Mutating a minibinder against a Paracoccaceae plasmid stabilization protein

The binder covers a helical surface on a plasmid stabilization protein from Paracoccaceae, where nonpolar side chains lie among several acidic ones. All structures and effects described here come from computer prediction of the complex, not from measurement.

Target sequence: MTAVVVSPAAEADLGAIIDHYLVAAGIEVAAGFMTAWDRCMAHLEDFPASGSPRLAEPLDLSELRVWPVKGFPQLALYTESESAVILLRVLHSARDLPFALRD

Starting binder, 90 residues: MLSKKEREELAEEIKELVKEEAGGSSEYAEEIIELVEAAAKTGLILKLRDQFKTLYEQSKDMPEEEVNIDFPALLAKLEEKYEEAEAKKQ

Structure prediction before any mutation:
């Protein structure tokens, strides 16, 4: 299994997302997001090359891959290193991407 | 950065504090415990510190019988645990 390393920026993104769901929807939805996130991380541990490379070129980030958090609008943005998945960001697909990339 | 074992230990301590400060069995306390478990698995247990303050603010708008937790007491004890954990991190 490949280790998943959460960057400081991705940690901050996750904290903000959890707070957002707590405020907007309550504990059940926030916990649901964290459960879906756990499944996302487990998937990337097993299948690190499965994420879409479609944002690599527009963002000029070679090897960038994207995997959705199932049931939520968030995307995991990551790269694969020798022995780890490096989670760079966790972003809302419609709101957090540059305007030109929202299609 | 806390190890996986340290995160699990902190999560257990936090869960016990929630149970201790709950006046009895409550669905709300159980939901908070589930949130703590999820945070431990995802490496977010230290980030959850601010979310307890959010939960407290939200509880003020909830019926007292649904909350059934002494939140001020809980927050004070949680702050001590988080300070201990942050000291270990360094």
């Amino acid at each position: 299994m490949t280790a998943v390393v959460v960057s400081p920026a991705a940690e901050a993104d996750l904290g903000a997302i959890i707070d957002h769901y707590l405020v907007a929807a309550g504990i059940e939805v926030a916990a649901g997001f964290m459960t879906a996130w756990d499944r996302c991380m487990a998937h990337l541990e097993d299948f690190p090359a499965s994420g879409s490379p479609r944002l690599a070129e527009p963002l000029d980030l070679s090897e960038l891959r994207v995997w959705p958090v199932k049931g939520f609008p968030q995307l995991a943005l990551y790269t694969e290193s020798e022995s780890a998945v490096i989670l760079l960001r966790v972003l809302h697909s419609a709101r957090d991407l540059p305007f030109a990339l929202r299609d | 950065m806390l190890s996986k074992k340290e995160r699990e230990e902190l999560a257990e301590e936090i869960k016990e504090l929630v149970k201790e400060e709950a006046g009895g069995s409550s669905e709300y306390a159980e939901e908070i415990i589930e949130l703590v478990e999820a945070a431990a698995k995802t490496g977010l247990i230290l980030k959850l510190r601010d979310q307890f303050k959010t939960l407290y603010e939200q509880s003020k708008d909830m019926p007292e019988e649904e909350v059934n937790i002494d939140f001020p007491a809980l927050l004070a004890k949680l702050e001590e645990k988080y300070e201990e954990a942050e000291a270990k991190k360094q």

The binder's second helix lies against target Ile27, Ala30, Ala31, Met34, Trp37 and Asp38, while its third reaches the stretch from target Glu11 to Leu22. Every mutation is in the binder, and each variant is built on and compared with the current lead, initially the starting design.

The first variant changes Thr42 to Ser in the second helix and Lys47 to Leu in the third. The threonine rests against target Trp37 and Asp38, the lysine against target Glu11. The modelled interaction gets much stronger, and this becomes the current lead. Ser42 meets target Met34 and Asp38, Leu47 stays on Glu11, and binder Ala39 now reaches Met34. A smaller residue at 42 may let the helix settle closer, though either mutation could be responsible.

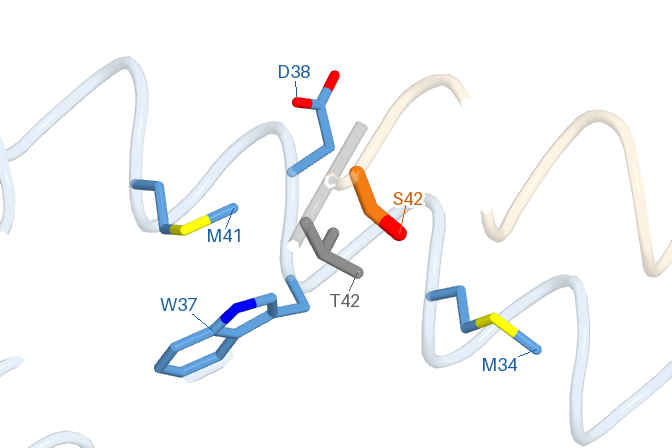
Thr42 to Ser beside target Met34, Trp37 and Asp38, with the old side chain gray, the new one orange and target residues blue. Dashes in these pictures mark polar contacts in a single prediction; the text goes by what most predictions agree on, which may be fewer bonds.

Next, Tyr28 to Leu is paired with Leu47 back to Lys. The old residues contact target Ile27 and Glu11, respectively. This variant ranks worse. Leu28 only grazes Ile27, Lys47 forms no salt bridge with Glu11, and binder Gln51 loses its hydrogen bond to the backbone of target Gly15. These shortcomings may outweigh new packing by binder Leu35 and Leu48.

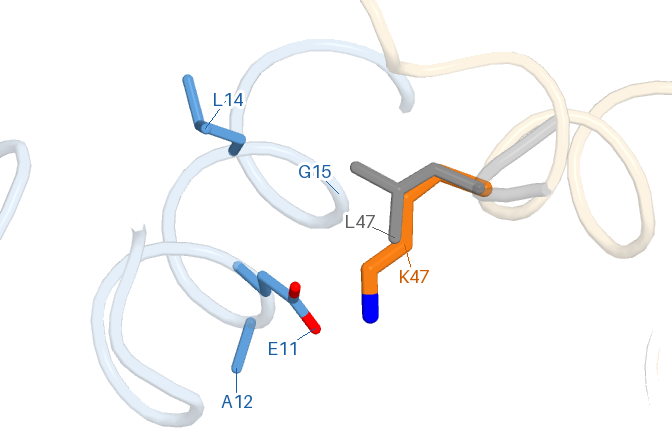
Leu47 to Lys near target Glu11, Leu14 and Gly15.

Ala38 to Gly removes a methyl group lying against target Ala31 and Met34, while Asn68 to Glu alters a loop residue with no regular target contact. The pair is computed to be highly unfavorable, and no reliable binding arrangement emerges. Glycine probably both leaves a gap and loosens the second helix.

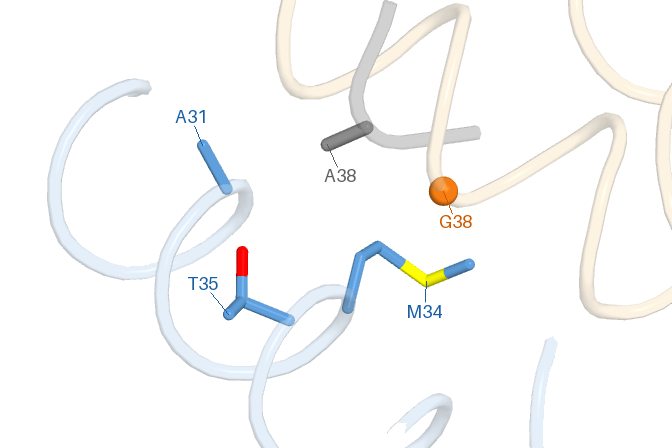
Ala38 to Gly opposite target Ala31, Met34 and Thr35.

In the third helix, Leu44 to Phe comes with Gln51 to Glu. Leu44 touches target Met34 and Trp37, and Gln51 lies on target Ile18 and Leu22 while bonding to Gly15. The result is a much poorer predicted binder. Phe44 adds contacts with target Leu14 and Ile18, but Glu51 loses the hydrogen bond and sits near target Asp19. Charge repulsion is a plausible cause, as is crowding by the ring.

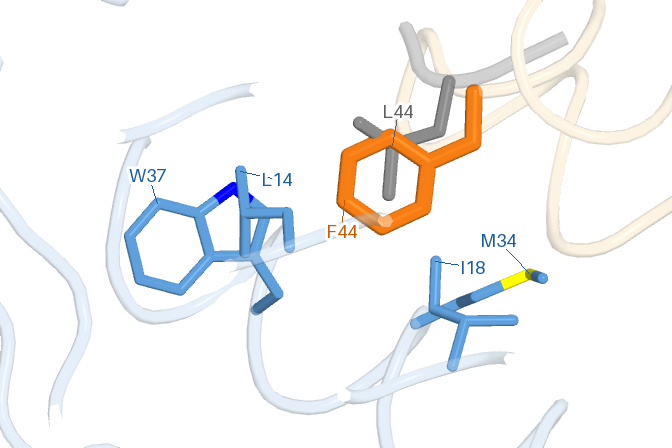
Leu44 to Phe among target Leu14, Ile18, Met34 and Trp37.

Glu31 to Leu replaces a side chain resting on target Ile27, and Gln58 to Asn shortens one that hydrogen bonds to the backbone of target Leu22. The modelled interaction weakens. Leu31 touches target Ile27 and Glu28, but Asn58 makes no lasting contact, probably for lack of reach.

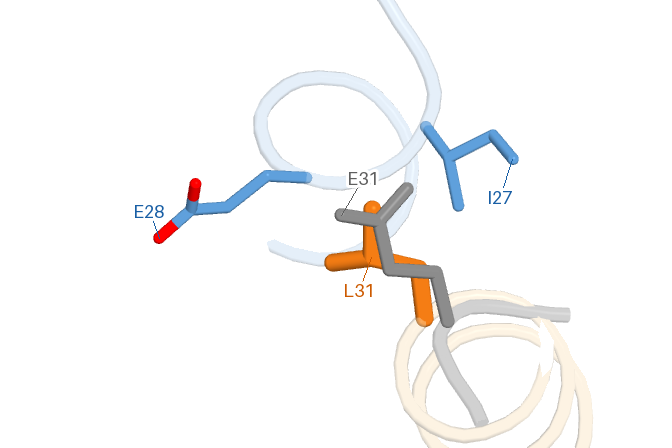
Glu31 to Leu beside target Ile27 and Glu28.

Ile32 to Thr and Leu55 to Lys both concern target Ile27, which Ile32 brushes and Leu55 presses against. The variant ranks far worse and cannot be placed confidently on the target. A charge at 55 likely suits this nonpolar spot poorly, and threonine may also disturb the binder's own packing.

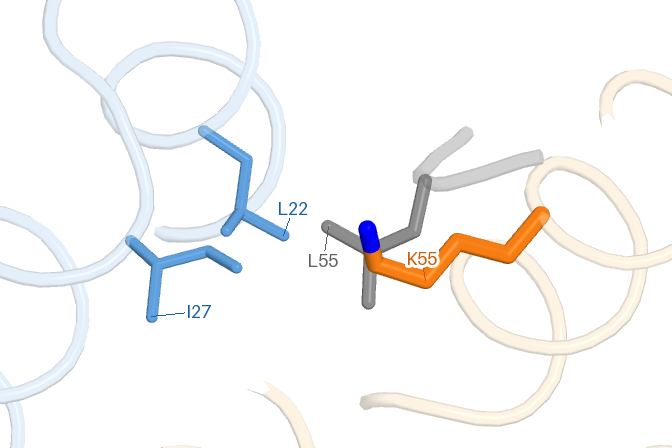
Leu55 to Lys near target Leu22 and Ile27.

Leu44 to Glu and Leu47 to Gln put polar groups where the first leucine meets target Met34 and Trp37 and the second meets target Glu11. Predicted binding is much weaker, with no dependable placement of the binder. The cost of burying a carboxylate among nonpolar side chains is a likely contributor.

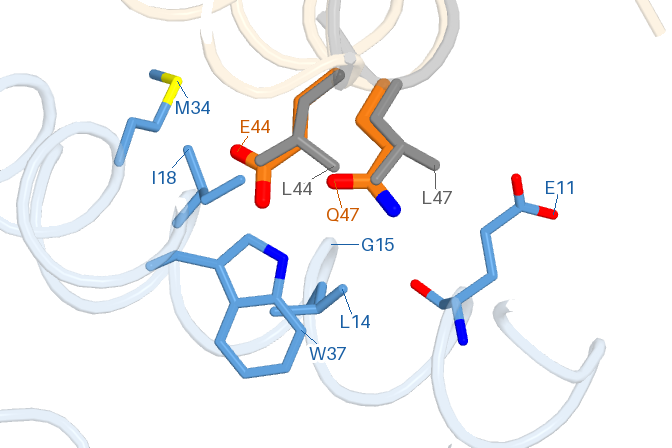
Leu44 to Glu and Leu47 to Gln, overlaid on the current lead's pose near target Glu11, Met34 and Trp37.

Another variant combines Leu44 to Val, at the contact with target Met34 and Trp37, and Gln58 to Asn, at the hydrogen bond to target Leu22. It ranks far worse. Val44 only skims target Leu14, Ile18 and Met34, and Asn58 hardly reaches Leu22. Both side chains appear too short for their sites.

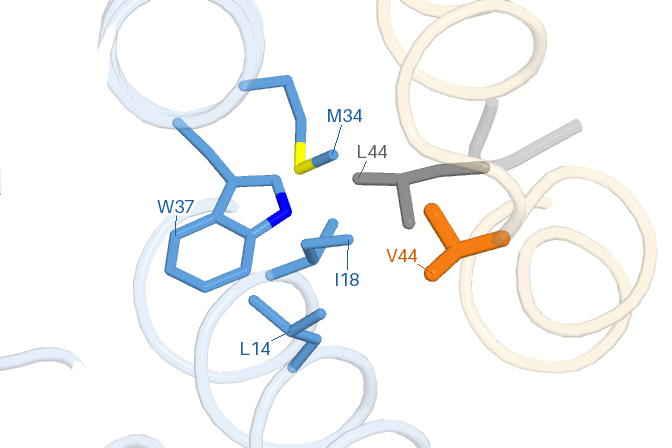
Leu44 to Val facing target Leu14, Ile18, Met34 and Trp37.

Leu35 to Ser changes a second-helix residue nestled against target Ala30, Ala31 and Met34, while Leu47 to Val changes the neighbor of target Glu11. Together they are computed to be very unfavorable, leaving the binder's position uncertain. Serine presumably cannot cover the nonpolar patch, and valine suits a helix less well than leucine.

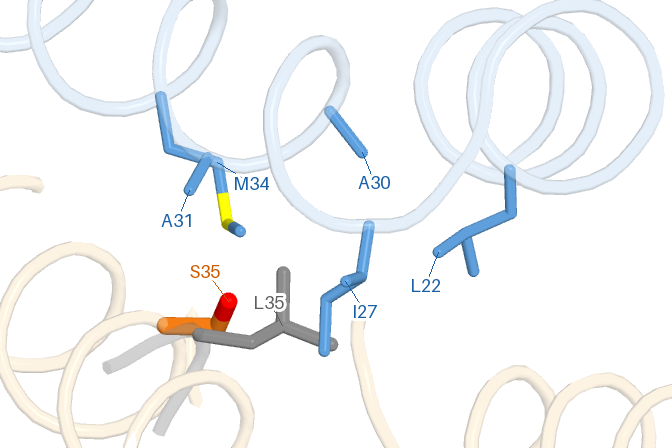
Leu35 to Ser opposite target Ile27, Ala30, Ala31 and Met34.

Leu35 to Ile reshapes the side chain on that same patch, and Thr54 to Ser trims a third-helix residue that hydrogen bonds to target Asp19. The modelled interaction gets much weaker, and no trustworthy complex is predicted. Both mutations preserve chemical character, so shape may matter, but there are no contacts to confirm it.

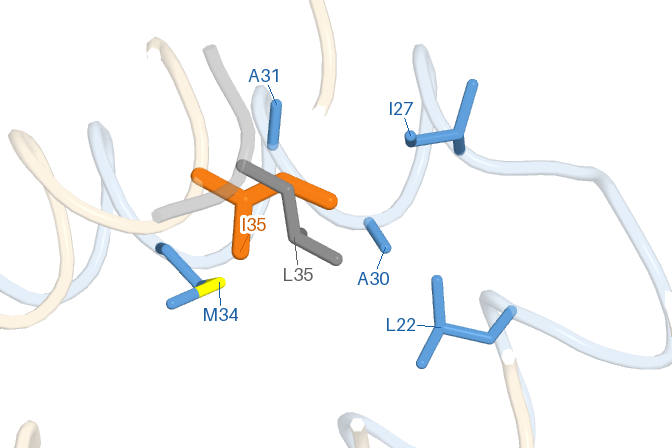
Leu35 to Ile near target Ile27, Ala30, Ala31 and Met34.

Gln51 to Ser and Gln58 to Leu replace the glutamines that hydrogen bond to the target backbone at Gly15 and Leu22. The variant ranks better and becomes the current lead. Both bonds disappear, with Ser51 lightly touching target Ile18 and Leu22, and Leu58 brushing Leu22 and Val23. Elsewhere, binder Leu35 gains target Ile27 and binder Leu48 gains target Met34, so closer nonpolar packing may more than repay the lost bonds.

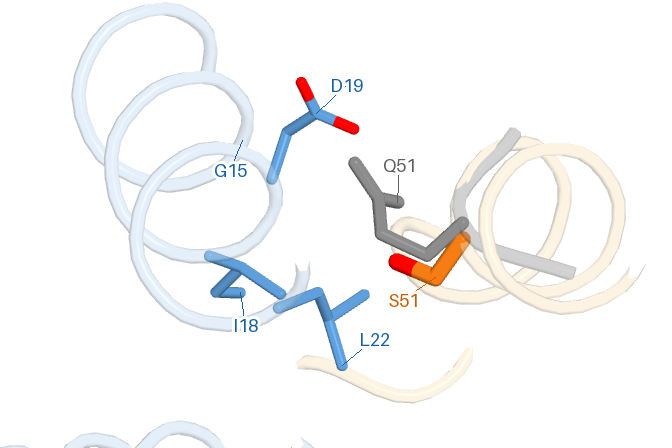
Gln51 to Ser beside target Gly15, Ile18, Asp19 and Leu22.

Lys41 to Asn and Ser42 to Val alter neighbors in the second helix. Lys41 forms a salt bridge with target Asp38, and Ser42 touches target Met34 and Asp38. This is a far poorer predicted binder. Asn41 loses the bridge, and although Val42 keeps its partners, binder Leu35 leaves target Ala30 and binder Ala38 leaves target Met34. Beyond the missing charge pair, valine's bulk may prop the helix away.

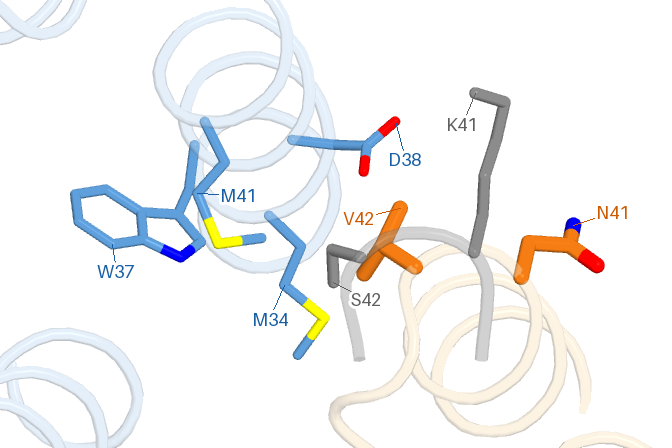
Ser42 to Val and Lys41 to Asn near target Met34, Trp37 and Asp38.

Glu31 to Trp acts where the glutamate lies on target Ile27, near the like charge of target Glu28. It comes with Thr54 to His, at the hydrogen bond to target Asp19. The combination ranks much worse. Trp31 contacts Ile27 and Glu28, His54 trades the bond for contact with target Val23, and binder Leu35 loses Ile27. The larger rings may displace more useful interactions.

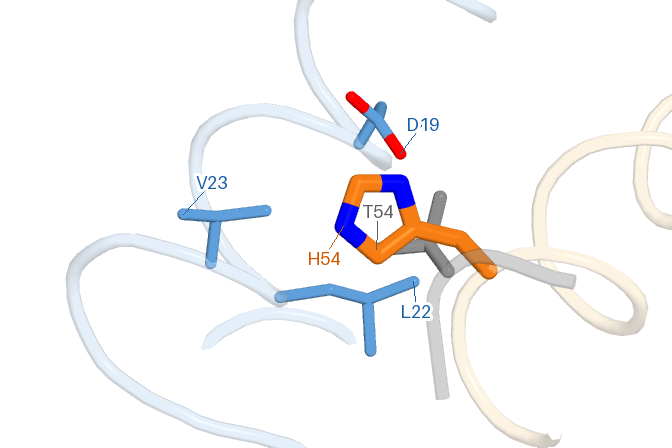
Thr54 to His beside target Asp19, Leu22 and Val23.

Lys41 to Gly and Thr54 to Ala change the partners of target Asp38 and Asp19, respectively. The modelled interaction weakens sharply. Gly41 scarcely meets Asp38, Ala54 has no persistent contact, and binder Leu35 again loses target Ile27. This suggests that at least one of the two polar links matters, though glycine may also destabilize the helix.

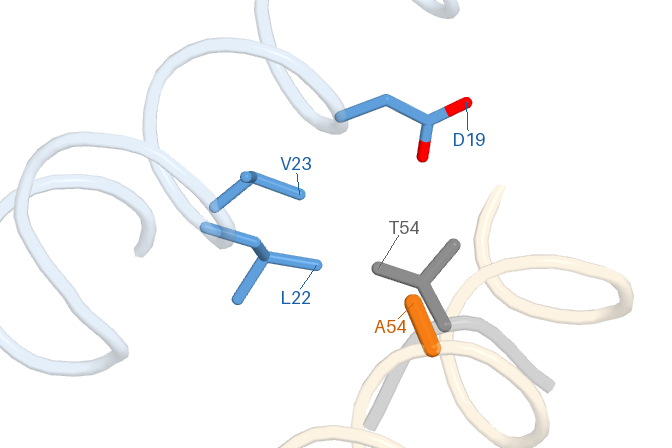
Thr54 to Ala facing target Asp19, Leu22 and Val23.

Met1 to Pro, at the binder's amino terminus, and Ala29 to Gln, in its second helix, involve residues with no consistent target contact. The pair is computed to be favorable and is carried into the current lead. Neither new residue engages the target, and binder Leu48 loses target Met34, so the contacts do not explain the gain.

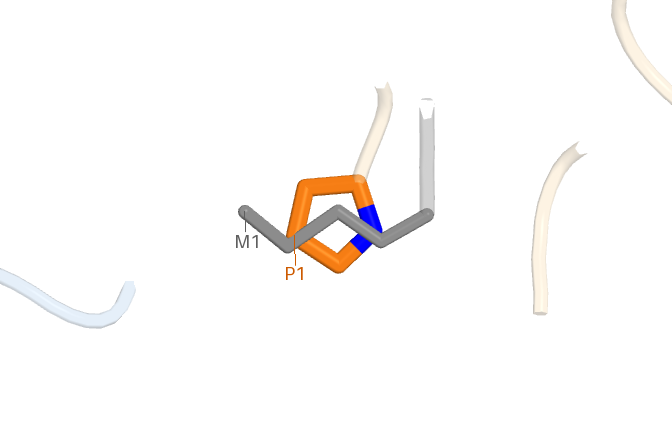
Met1 to Pro, with no target residue near enough to be drawn.

Leu35 to Phe and Ser51 to Phe introduce aromatic rings. Leu35 spans target Ile27, Ala30, Ala31 and Met34, while Ser51 just reaches target Ile18 and Leu22. The variant ranks far worse. Phe35 exchanges Ile27 for Ile18, and Phe51 lies on Leu22 and Ile27. However, binder Ala38 loses target Ala31, binder Ala39 loses target Met34, and the Lys41 salt bridge breaks, as though the rings wedge the surfaces apart.

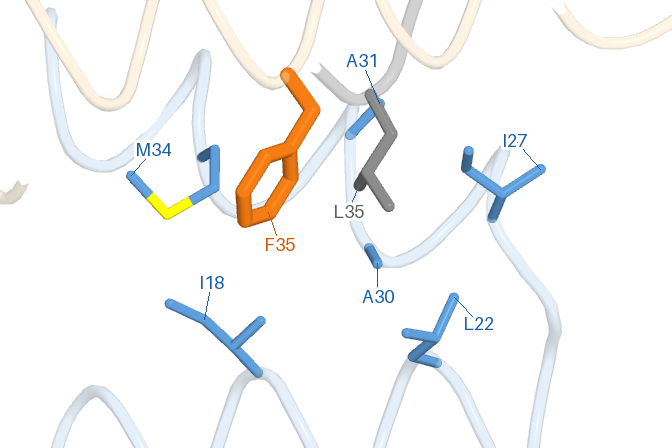
Leu35 to Phe among target Ile18, Ile27, Ala30, Ala31 and Met34.

Lys41 to Thr replaces the salt-bridge partner of target Asp38, and Leu47 to Glu replaces a residue now resting on target Glu11 and Leu14. Predicted binding becomes much weaker, and the complex has no well-defined arrangement. Removing a positive charge and adding a negative one probably works against this acidic surface.

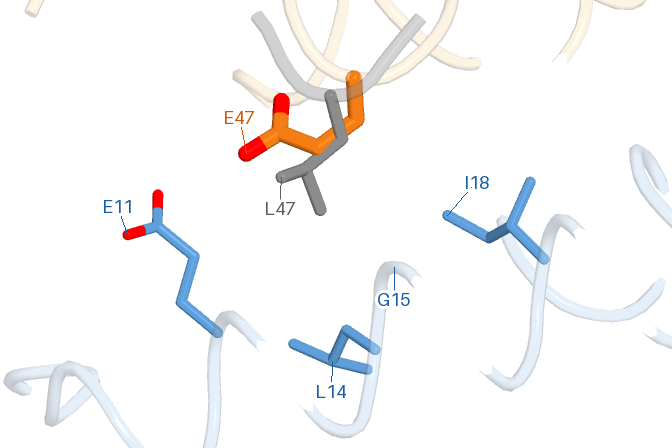
Leu47 to Glu, overlaid on the current lead's pose near target Glu11, Leu14, Gly15 and Ile18.

The best design overall carries Met1 to Pro, Ala29 to Gln, Thr42 to Ser, Lys47 to Leu, Gln51 to Ser and Gln58 to Leu. It ranks far better than the start, and its interface is predicted with confidence.

Final binder: PLSKKEREELAEEIKELVKEEAGGSSEYQEEIIELVEAAAKSGLILLLRDSFKTLYELSKDMPEEEVNIDFPALLAKLEEKYEEAEAKKQ

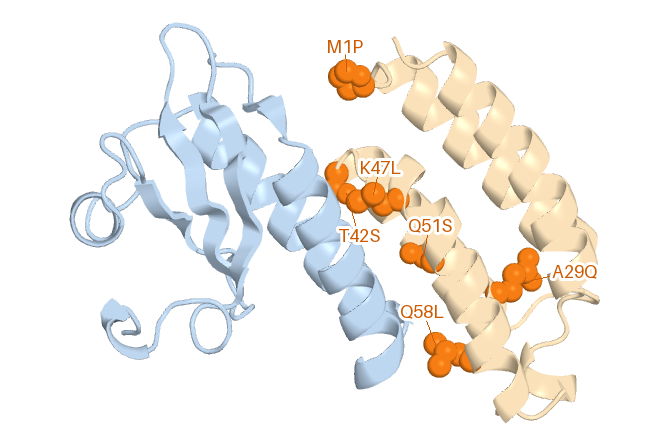
The whole final complex, with the target pale blue, the binder pale orange and side chains that differ from the start as orange spheres.

Because the mutations come in pairs, preferences at single positions remain inferences. The predictions favor a nonpolar center, with binder Leu35 over target Ile27, Ala30, Ala31 and Met34, and binder Leu44 among target Leu14, Ile18, Met34 and Trp37. Around it, they favor binder Tyr28 and Leu55 on target Ile27, Leu47 by target Glu11 and Leu14, and Leu58 by target Val23. Small binder residues, Ala38, Ser42 and Ser51, seem to allow a close fit, while Lys41 supplies a positive charge for target Asp38 and Thr54 a hydrogen bond for target Asp19.

The predictions disfavor variants with acidic residues at binder positions 44, 47 or 51, lysine at 55, or glycine in the second helix. They also disfavor those that swap the central leucines for smaller, beta-branched or aromatic side chains, even when the replacement touches more of the target.